The nanobody studied here covers a patch of 1,4-dihydroxy-2-naphthoyl-CoA hydrolase, from an unclassified bacterium, made mostly of loops, with parts of a strand and a helix alongside.

Target: MTGRPLPWTGPFQDLLGYAGRVEADGAVVLELDVGERHVNQYGVAHGGITLTLLDAAGGLAALVAADAPERVATISMATNFVRGVMPGRVRAVGRVEHMGGTVAHTRMELFDAGGRLLAEAQGAYRLFRRRDAGDGGSPAP

Starting binder: QVQLVESGGGLVQAGGSLRLSCAASGSSTNFFLEGWYRQAPGKQRELVAAIKILGTIKYADSVKGRFTLSRDNAKNTVYLQMNSLKPEDTAVYYCNVFAGRNYWGQGTQVTVSS

Structure prediction before any mutation:
């Protein structure tokens, strides 16, 4: 199985144009066709695009591992930019390395269409778990 | 964007059975965390059963062995088979799915009389 498509969208995801899936082992894969709206004046993807894909992959991996907590928020990322990101298809992969009670620790990598590493990161994500009782965090009738 | 319709609630004698259905419709066709919660009068809402994102099913301890959650992928419908019902199962039962955010149904009343 090539993974389940992530069925949700948000305004920032729609703005940038990336889409994702979750693999059977819990890894999250995001794909983006890097085009003119993503590049700087030199025709290379803005570093913010790389950071966005890595952050989203890490945060979504944490979301999947924690079964969609109420919120997931980025605490930190440490990123190595290995190669410039040229126009074309790229693939970001996020995985949980360690799941704590309130923090998920992740590893993320970005690859070009040929499978070359473009960037890598380690991340930490705060989990705000859903309450099954007592706090009013879910809608009521 | 996503609508959930619960059905199958009602009044039943203790020891009886009911089957709840939750049909999902809307622009999304992939739903995660399909499950059921319940809220009794004066109580907070609690988990009854849900399908975790990676596919295992979690049940509340109070219903394990009596309730069975299942899914019909072709109909985007989740079922809760409730057997050996007890008066303490009386509650409004709500369907929940995750598709980028949590979506909740209107609720269906289950009343178990002694």
């Amino acid at each position: 199985m090539t993974g389940r498509p992530l069925p949700w969208t948000g305004p920032f995801q729609d703005l940038l144009g990336y889409a994702g899936r979750v693999e059977a082992d819990g890894a999250v894969v995001l794909e983006l066709d890097v085009g003119e709206r993503h590049v700087n004046q030199y025709g290379v993807a803005h570093g913010g695009i790389t950071l966005t894909l890595l952050d989203a992959a890490g945060g979504l991996a944490a979301l999947v591992a924690a079964d969609a907590p109420e919120r997931v928020a980025t605490i930190s990322m440490a990123t190595n930019f290995v190669r410039g990101v040229m126009p074309g298809r790229v693939r970001a992969v996020g995985r949980v390395e360690h799941m704590g009670g309130t923090v998920a620790h992740t590893r993320m990598e970005l690859f070009d269409a040929g499978g070359r590493l473009l960037a890598e990161a380690q991340g930490a994500y705060r989990l705000f778990r859903r309450r099954d009782a007592g706090d009013g965090g879910s809608p009521a009738p | 964007q996503v609508q959930l319709v619960e059905s199958g609630g009602g009044l039943v004698q203790a020891g009886g059975s009911l089957r709840l259905s939750c049909a999902a419709s809307g622009s999304s066709t992939n739903f995660f965390l399909e499950g059921w919660y319940r809220q009794a009068p004066g109580k907070q809402r609690e988990l009854v059963a849900a399908i975790k994102i990676l596919g295992t099913i979690k049940y509340a301890d109070s219903v394990k062995g009596r309730f069975t959650l299942s899914r019909d992928n072709a109909k985007n419908t989740v079922y809760l088979q409730m057997n050996s019902l007890k008066p303490e199962d009386t509650a409004v039962y709500y369907c929940n799915v995750f598709a980028g955010r949590n979506y909740w149904g209107q609720g269906t009343q289950v009343t178990v009389s002694s």

All structures and outcomes come from comparing computed models, not from measurement. Residues are numbered sequentially along each chain, without an antibody scheme. Every swap is made on the binder's current lead, initially the starting design, and carries forward only if its trial improves the prediction.

## Trial 1

Problem: How is the thermodynamic favourability of binding affected by Ile53Leu, Phe98Gln and Asn102Gly?

Solution: It is predicted to drop sharply. In the current lead, CDR3's Phe98 rests against target Trp8 and Leu63, and binder Asn102 hydrogen-bonds to target Arg130. The variant cannot be placed reliably, perhaps because glutamine is polar and glycine has no side chain to bond with.

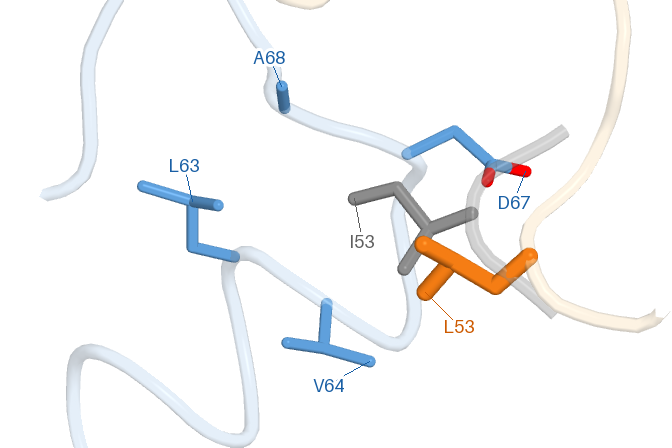
Ile53Leu on the earlier pose near target Leu63 and Val64, with the old side chain gray, the new orange and target residues blue. Only one of the repeated predictions is pictured each time, with dashes for its possible hydrogen bonds; some don't hold up in repeat predictions, and the text doesn't count them.

## Trial 2

Problem: How's binding affected by Phe32Arg, Leu33Tyr and Leu54Tyr?

Solution: Very negatively, the model predicts. CDR1's Phe32 lies against target Leu6, Pro7, Trp8 and Val22. Charged arginine may suit this nonpolar patch poorly, but no dependable pose emerges, and no swap is isolated.

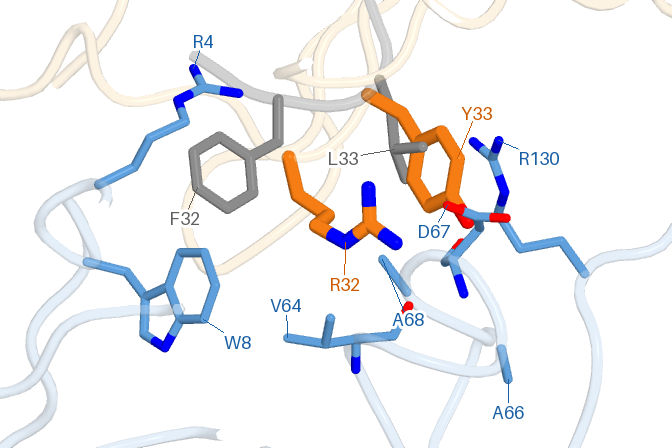
Phe32Arg and Leu33Tyr on the earlier pose, with target Trp8, Val64 and Asp67.

## Trial 3

Problem: Would the binder bind better or worse after Leu54Tyr and Ala99Val?

Solution: Much worse, by prediction. Binder Leu54 only grazes target Glu23, Ala24 and Gly26, while binder Ala99 meets target Pro7. Added bulk might disturb this fit, though the variant's placement is uncertain.

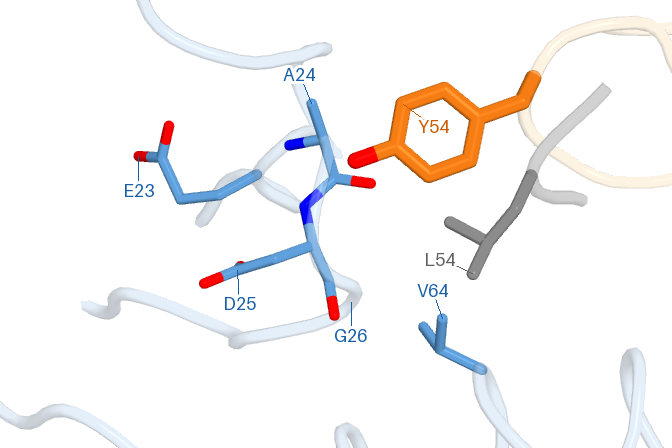
Leu54Tyr on the earlier pose, with target Glu23, Ala24 and Gly26.

## Trial 4

Problem: Do Ile53Phe and Asn102Asp render the binder less effective at binding the target?

Solution: Yes, far less effective in the model. Binder Ile53 brushes target Arg4 and Val64. Aspartate could in principle pair with target Arg130, the partner of binder Asn102, but no trustworthy pose results. The contacts leave the loss unexplained.

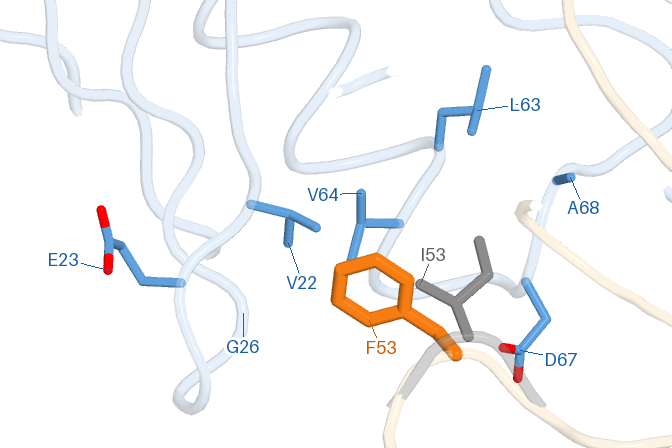
Ile53Phe on the earlier pose, with target Val22, Leu63 and Val64.

## Trial 5

Problem: How does the favourability of binding change with Phe31Leu, Phe32Trp and Ile53Lys?

Solution: It is computed to fall steeply. Binder Phe31 has no lasting target contact. Tryptophan may crowd the patch under binder Phe32, and lysine may repel target Arg4, but without a settled pose both ideas are guesses.

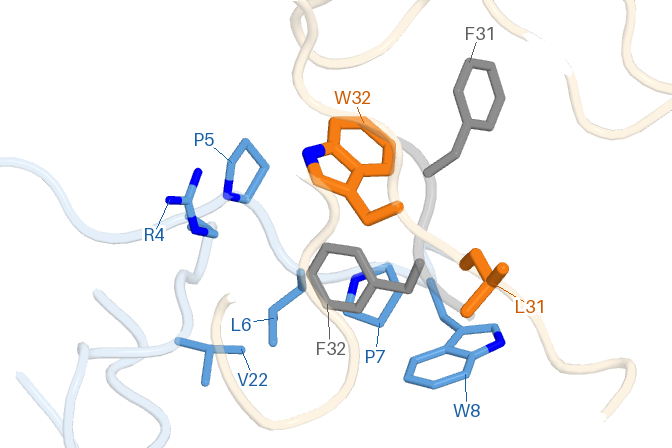
Phe32Trp and Phe31Leu, with target Leu6, Pro7 and Trp8.

## Trial 6

Problem: How's binding affected by Ile53Ser and Leu54Ile?

Solution: Very negatively, by prediction. Both original CDR2 residues only skim the target, yet the variant finds no convincing placement. Serine gives up nonpolar surface and isoleucine branches nearer the backbone, but such light contacts hardly explain the result.

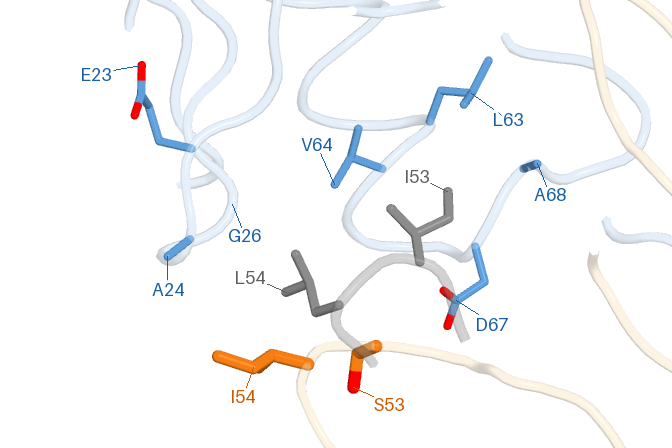
Leu54Ile and Ile53Ser on the earlier pose, with target Glu23, Ala24 and Val64.

## Trial 7

Problem: Would the binder bind better or worse after Phe31Gln and Asn102Met?

Solution: Far worse, the model suggests. Methionine cannot reproduce binder Asn102's hydrogen bond to target Arg130, and binder Phe31 might help shape its own loop. The pose is too uncertain to support either explanation.

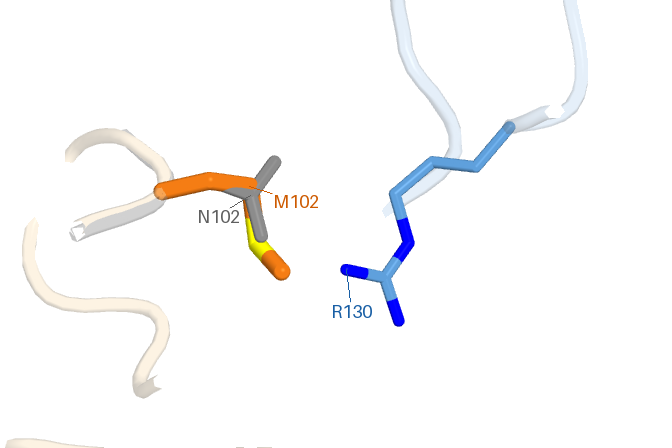
Asn102Met on the earlier pose, with target Arg130.

## Trial 8

Problem: Do Phe32Ile, Leu33Gln and Ala99Val make the binder less effective?

Solution: No, it is predicted to be more effective, and becomes the current lead. Binder Gln33 hydrogen-bonds to the backbone of target Ala68, which leucine only brushed. Binder Ile32 keeps just target Pro7 from the old ring's partners, and binder Val99 also stays against that proline. Elsewhere, binder Leu54 gains target Val22, while binder Asn96 loses its bond to target Arg130.

Glutamine's amide plausibly helps by satisfying a polar backbone group, but the swaps share the credit. Ala99Val also appears in trial 3, so it guarantees no gain.

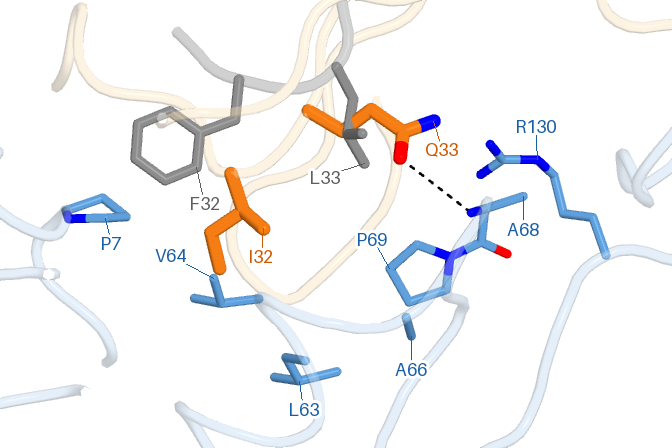
Phe32Ile and Leu33Gln, with target Pro7, Val64 and Ala68.

## Trial 9

Problem: How is the favourability of binding affected by Lys52Phe, Phe98Ile and Asn102Met?

Solution: It is expected to go down greatly. Binder Lys52 forms a salt bridge with target Asp67 and bonds to the backbone of target Ala65 and Ala66. Binder Phe98 now lies against target Leu63, Pro69 and Glu70, and binder Asn102 hydrogen-bonds to the latter two. Nonpolar replacements forfeit these polar links, which may be why no clear pose forms.

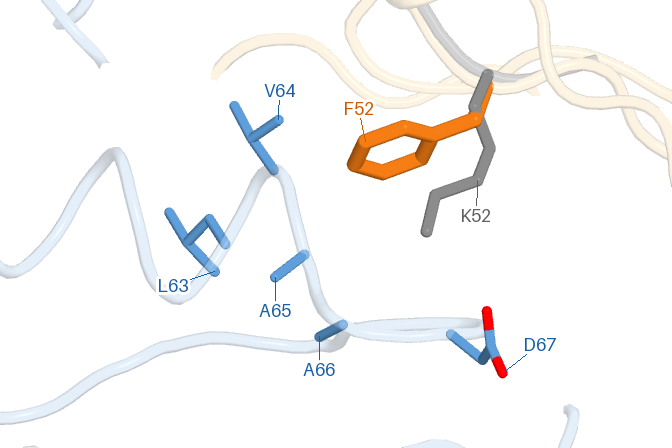
Lys52Phe on the earlier pose, with target Ala65, Ala66 and Asp67.

## Trial 10

Problem: How's binding affected by Thr56Ser and Lys58Leu?

Solution: Positively, by prediction, and both swaps join the current lead. Binder position 56 makes no consistent contact before or after. Binder Leu58 leans on target Asp67, replacing lysine's salt bridge. Exposed salt bridges can be worth little because water competes for both charges, but the contacts do not clearly explain the gain.

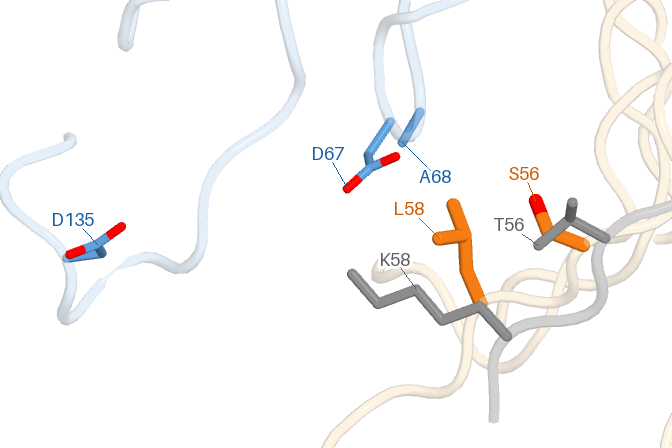
Lys58Leu and Thr56Ser, with target Asp67, Ala68 and Asp135.

## Trial 11

Problem: Would the binder bind better or worse after Ser28Ile, Leu54Tyr and Asn102Tyr?

Solution: Better, in the model, making this the current lead. Where leucine met target Val22 and Ala24, binder Tyr54 also covers target Arg4 and Glu23 and hydrogen-bonds to the backbone of Arg4 and Val22. Binder Tyr102 replaces glancing contacts with packing against target Pro69 and Arg130, plus a bond to the proline's backbone. Binder position 28 still just grazes target Pro7.

The pose shifts: binder Asn30 gains a bond to target Pro5's backbone, and binder Lys52 loses its salt bridge. Tyrosine's pairing of a broad ring with a hydroxyl may suit both sites, though Leu54Tyr also features in the losses of trials 2 and 3, so context probably matters.

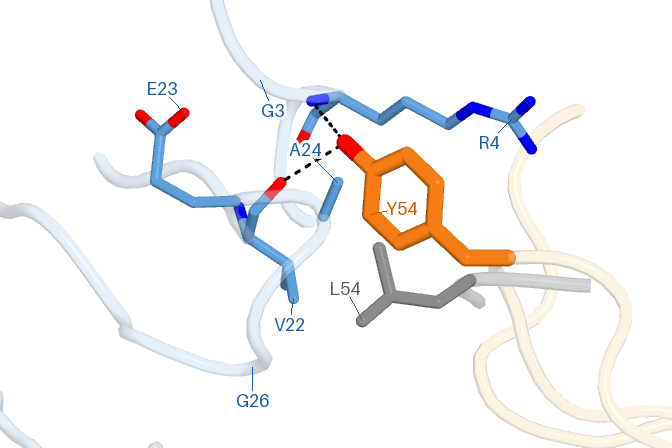
Leu54Tyr, with target Arg4, Val22, Glu23 and Ala24.

## Trial 12

Problem: Do Asn30Asp and Tyr102His render the binder less effective?

Solution: Yes, much less effective, as computed. Binder Asp30 loses asparagine's bond to target Pro5 and scarcely reaches target Pro7. Unlike asparagine, aspartate's side chain cannot donate a hydrogen bond. Binder His102 keeps the bond to target Pro69 and adds one to target Glu70, but loses tyrosine's packing. Either loss could matter.

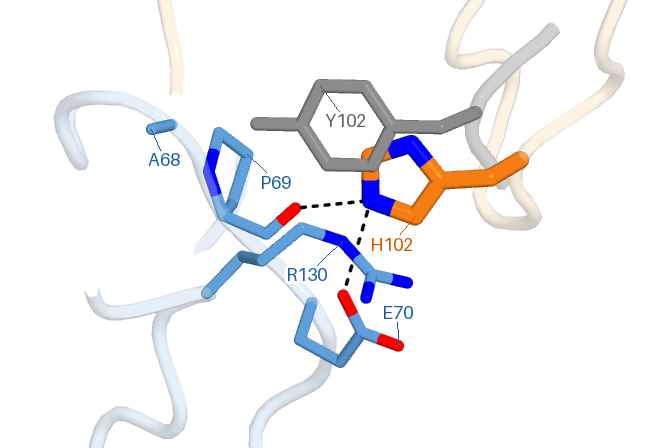
Tyr102His, with target Pro69, Glu70 and Arg130.

## Trial 13

Problem: How does the favourability of binding respond to Ile32Phe and Tyr102Phe?

Solution: It is predicted to plunge. Binder Ile32 now sits against target Trp8 and Val64, where the original ring may no longer fit. Binder Phe102 lacks the hydroxyl that probably bonds to target Pro69. No reliable pose is available to separate these possibilities.

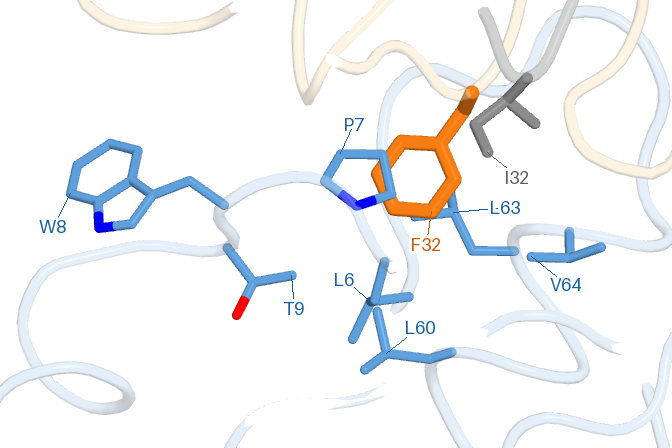
Ile32Phe, with target Trp8, Leu63 and Val64.

## Trial 14

Problem: How's binding affected by Ile32Phe and Phe98Ile?

Solution: Very negatively, in the model. The swaps add bulk beside target Trp8 and Val64 and remove the ring spanning target Leu63, Pro69 and Glu70, leaving the placement unresolved. Both sites stay nonpolar, which suggests that shape matters too.

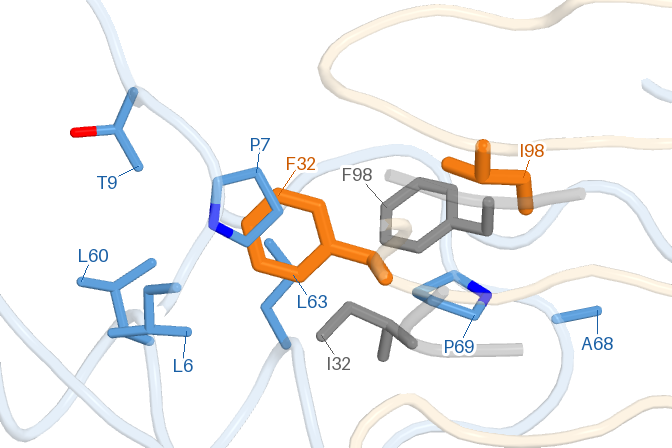
Ile32Phe and Phe98Ile, with target Pro7, Leu63 and Pro69.

## Trial 15

Problem: Would the binder bind better or worse after Ile28Leu and Tyr102Trp?

Solution: Worse, by prediction. Binder Leu28 loses a faint contact with target Pro7. Binder Trp102 retains tyrosine's backbone bond and packing, and adds target Ala68. These contacts do not explain the decline: touching more of the target need not help.

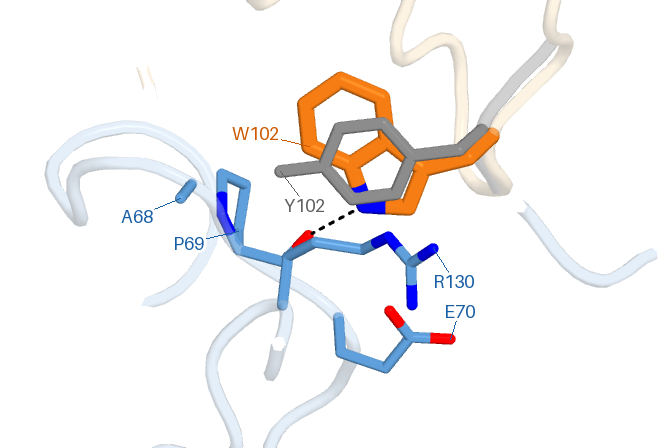
Tyr102Trp, with target Ala68, Pro69 and Arg130.

## Trial 16

Problem: Do Ile28Leu, Leu58Phe and Phe98Arg make the binder less effective?

Solution: Yes, it is expected to be far less effective. Phenylalanine may crowd target Asp67, where binder Leu58 rests. Arginine might pair with target Glu70, but replaces a ring with a charge beside nonpolar target Leu63 and Pro69. The variant's pose remains in doubt.

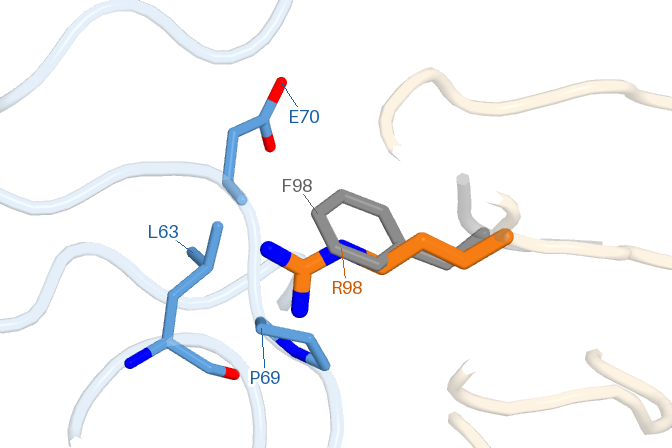
Phe98Arg on the earlier pose, with target Leu63, Pro69 and Glu70.

## Trial 17

Problem: How is the favourability of binding affected by Tyr54Phe, Phe98Tyr and Tyr102Lys?

Solution: It is predicted to fall a long way. Binder Phe54 keeps its packing but, lacking the hydroxyl, loses both backbone bonds. Binder Lys102 trades target Pro69 and Arg130 for a salt bridge with target Glu70, whose backbone also gains a bond from binder Tyr98. Binder Lys52 recovers its salt bridge, while binder Tyr37 and Ile53 lose some packing. The new polar links apparently cannot repay the losses.

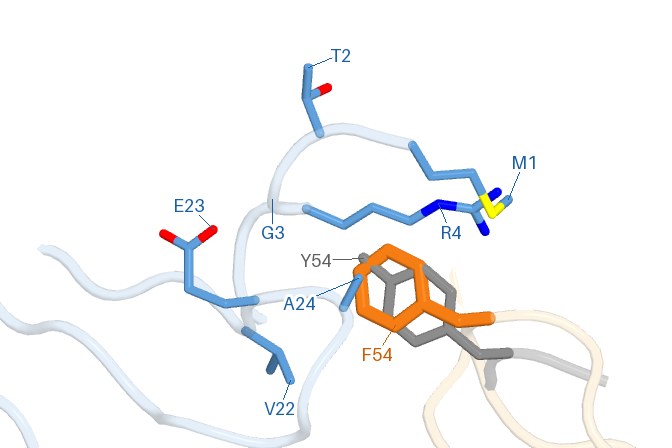
Tyr54Phe, with target Arg4, Val22, Glu23 and Ala24.

## What this target wants

The best design comes from trial 11 and is predicted to bind far better than the start, with a confidently modelled interface. It carries Ser28Ile, Phe32Ile, Leu33Gln, Leu54Tyr, Thr56Ser, Lys58Leu, Ala99Val and Asn102Tyr.

Final binder: QVQLVESGGGLVQAGGSLRLSCAASGSITNFIQEGWYRQAPGKQRELVAAIKIYGSILYADSVKGRFTLSRDNAKNTVYLQMNSLKPEDTAVYYCNVFVGRYYWGQGTQVTVSS

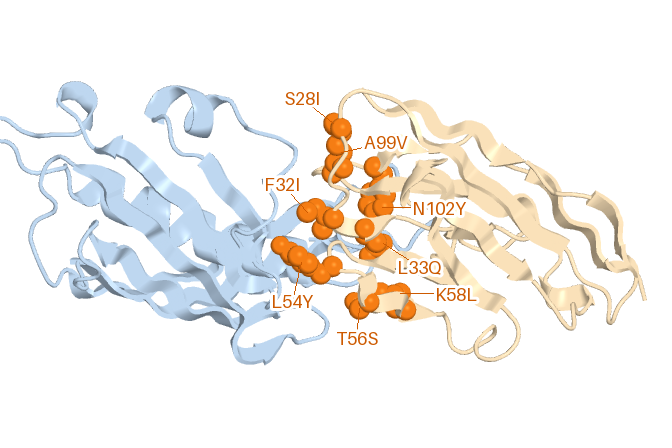
The final complex, with the target pale blue, the binder pale orange and side chains changed from the start as orange spheres.

The predictions favour side chains that hydrogen-bond to the target's backbone: amides at binder positions 30 and 33 for target Pro5 and Ala68, lysine at 52 for target Ala66, and tyrosines at 54 for target Arg4 and Val22 and at 102 for target Pro69.

They also favour well-fitted nonpolar packing: binder Ile32 against target Trp8 and Val64, Ile53 against target Arg4 and Val22, Leu58 against target Asp67, Phe98 across target Leu63 and Pro69, and Val99 on target Pro7. The binder's framework Tyr37 and Trp104 join Tyr102 around target Arg130.

Because swaps always come in groups, each preference is an inference. Still, the predictions argue against stripping the tyrosine hydroxyls, returning a ring to binder position 32, replacing Phe98, or giving up backbone bonds and packing to gain a salt bridge.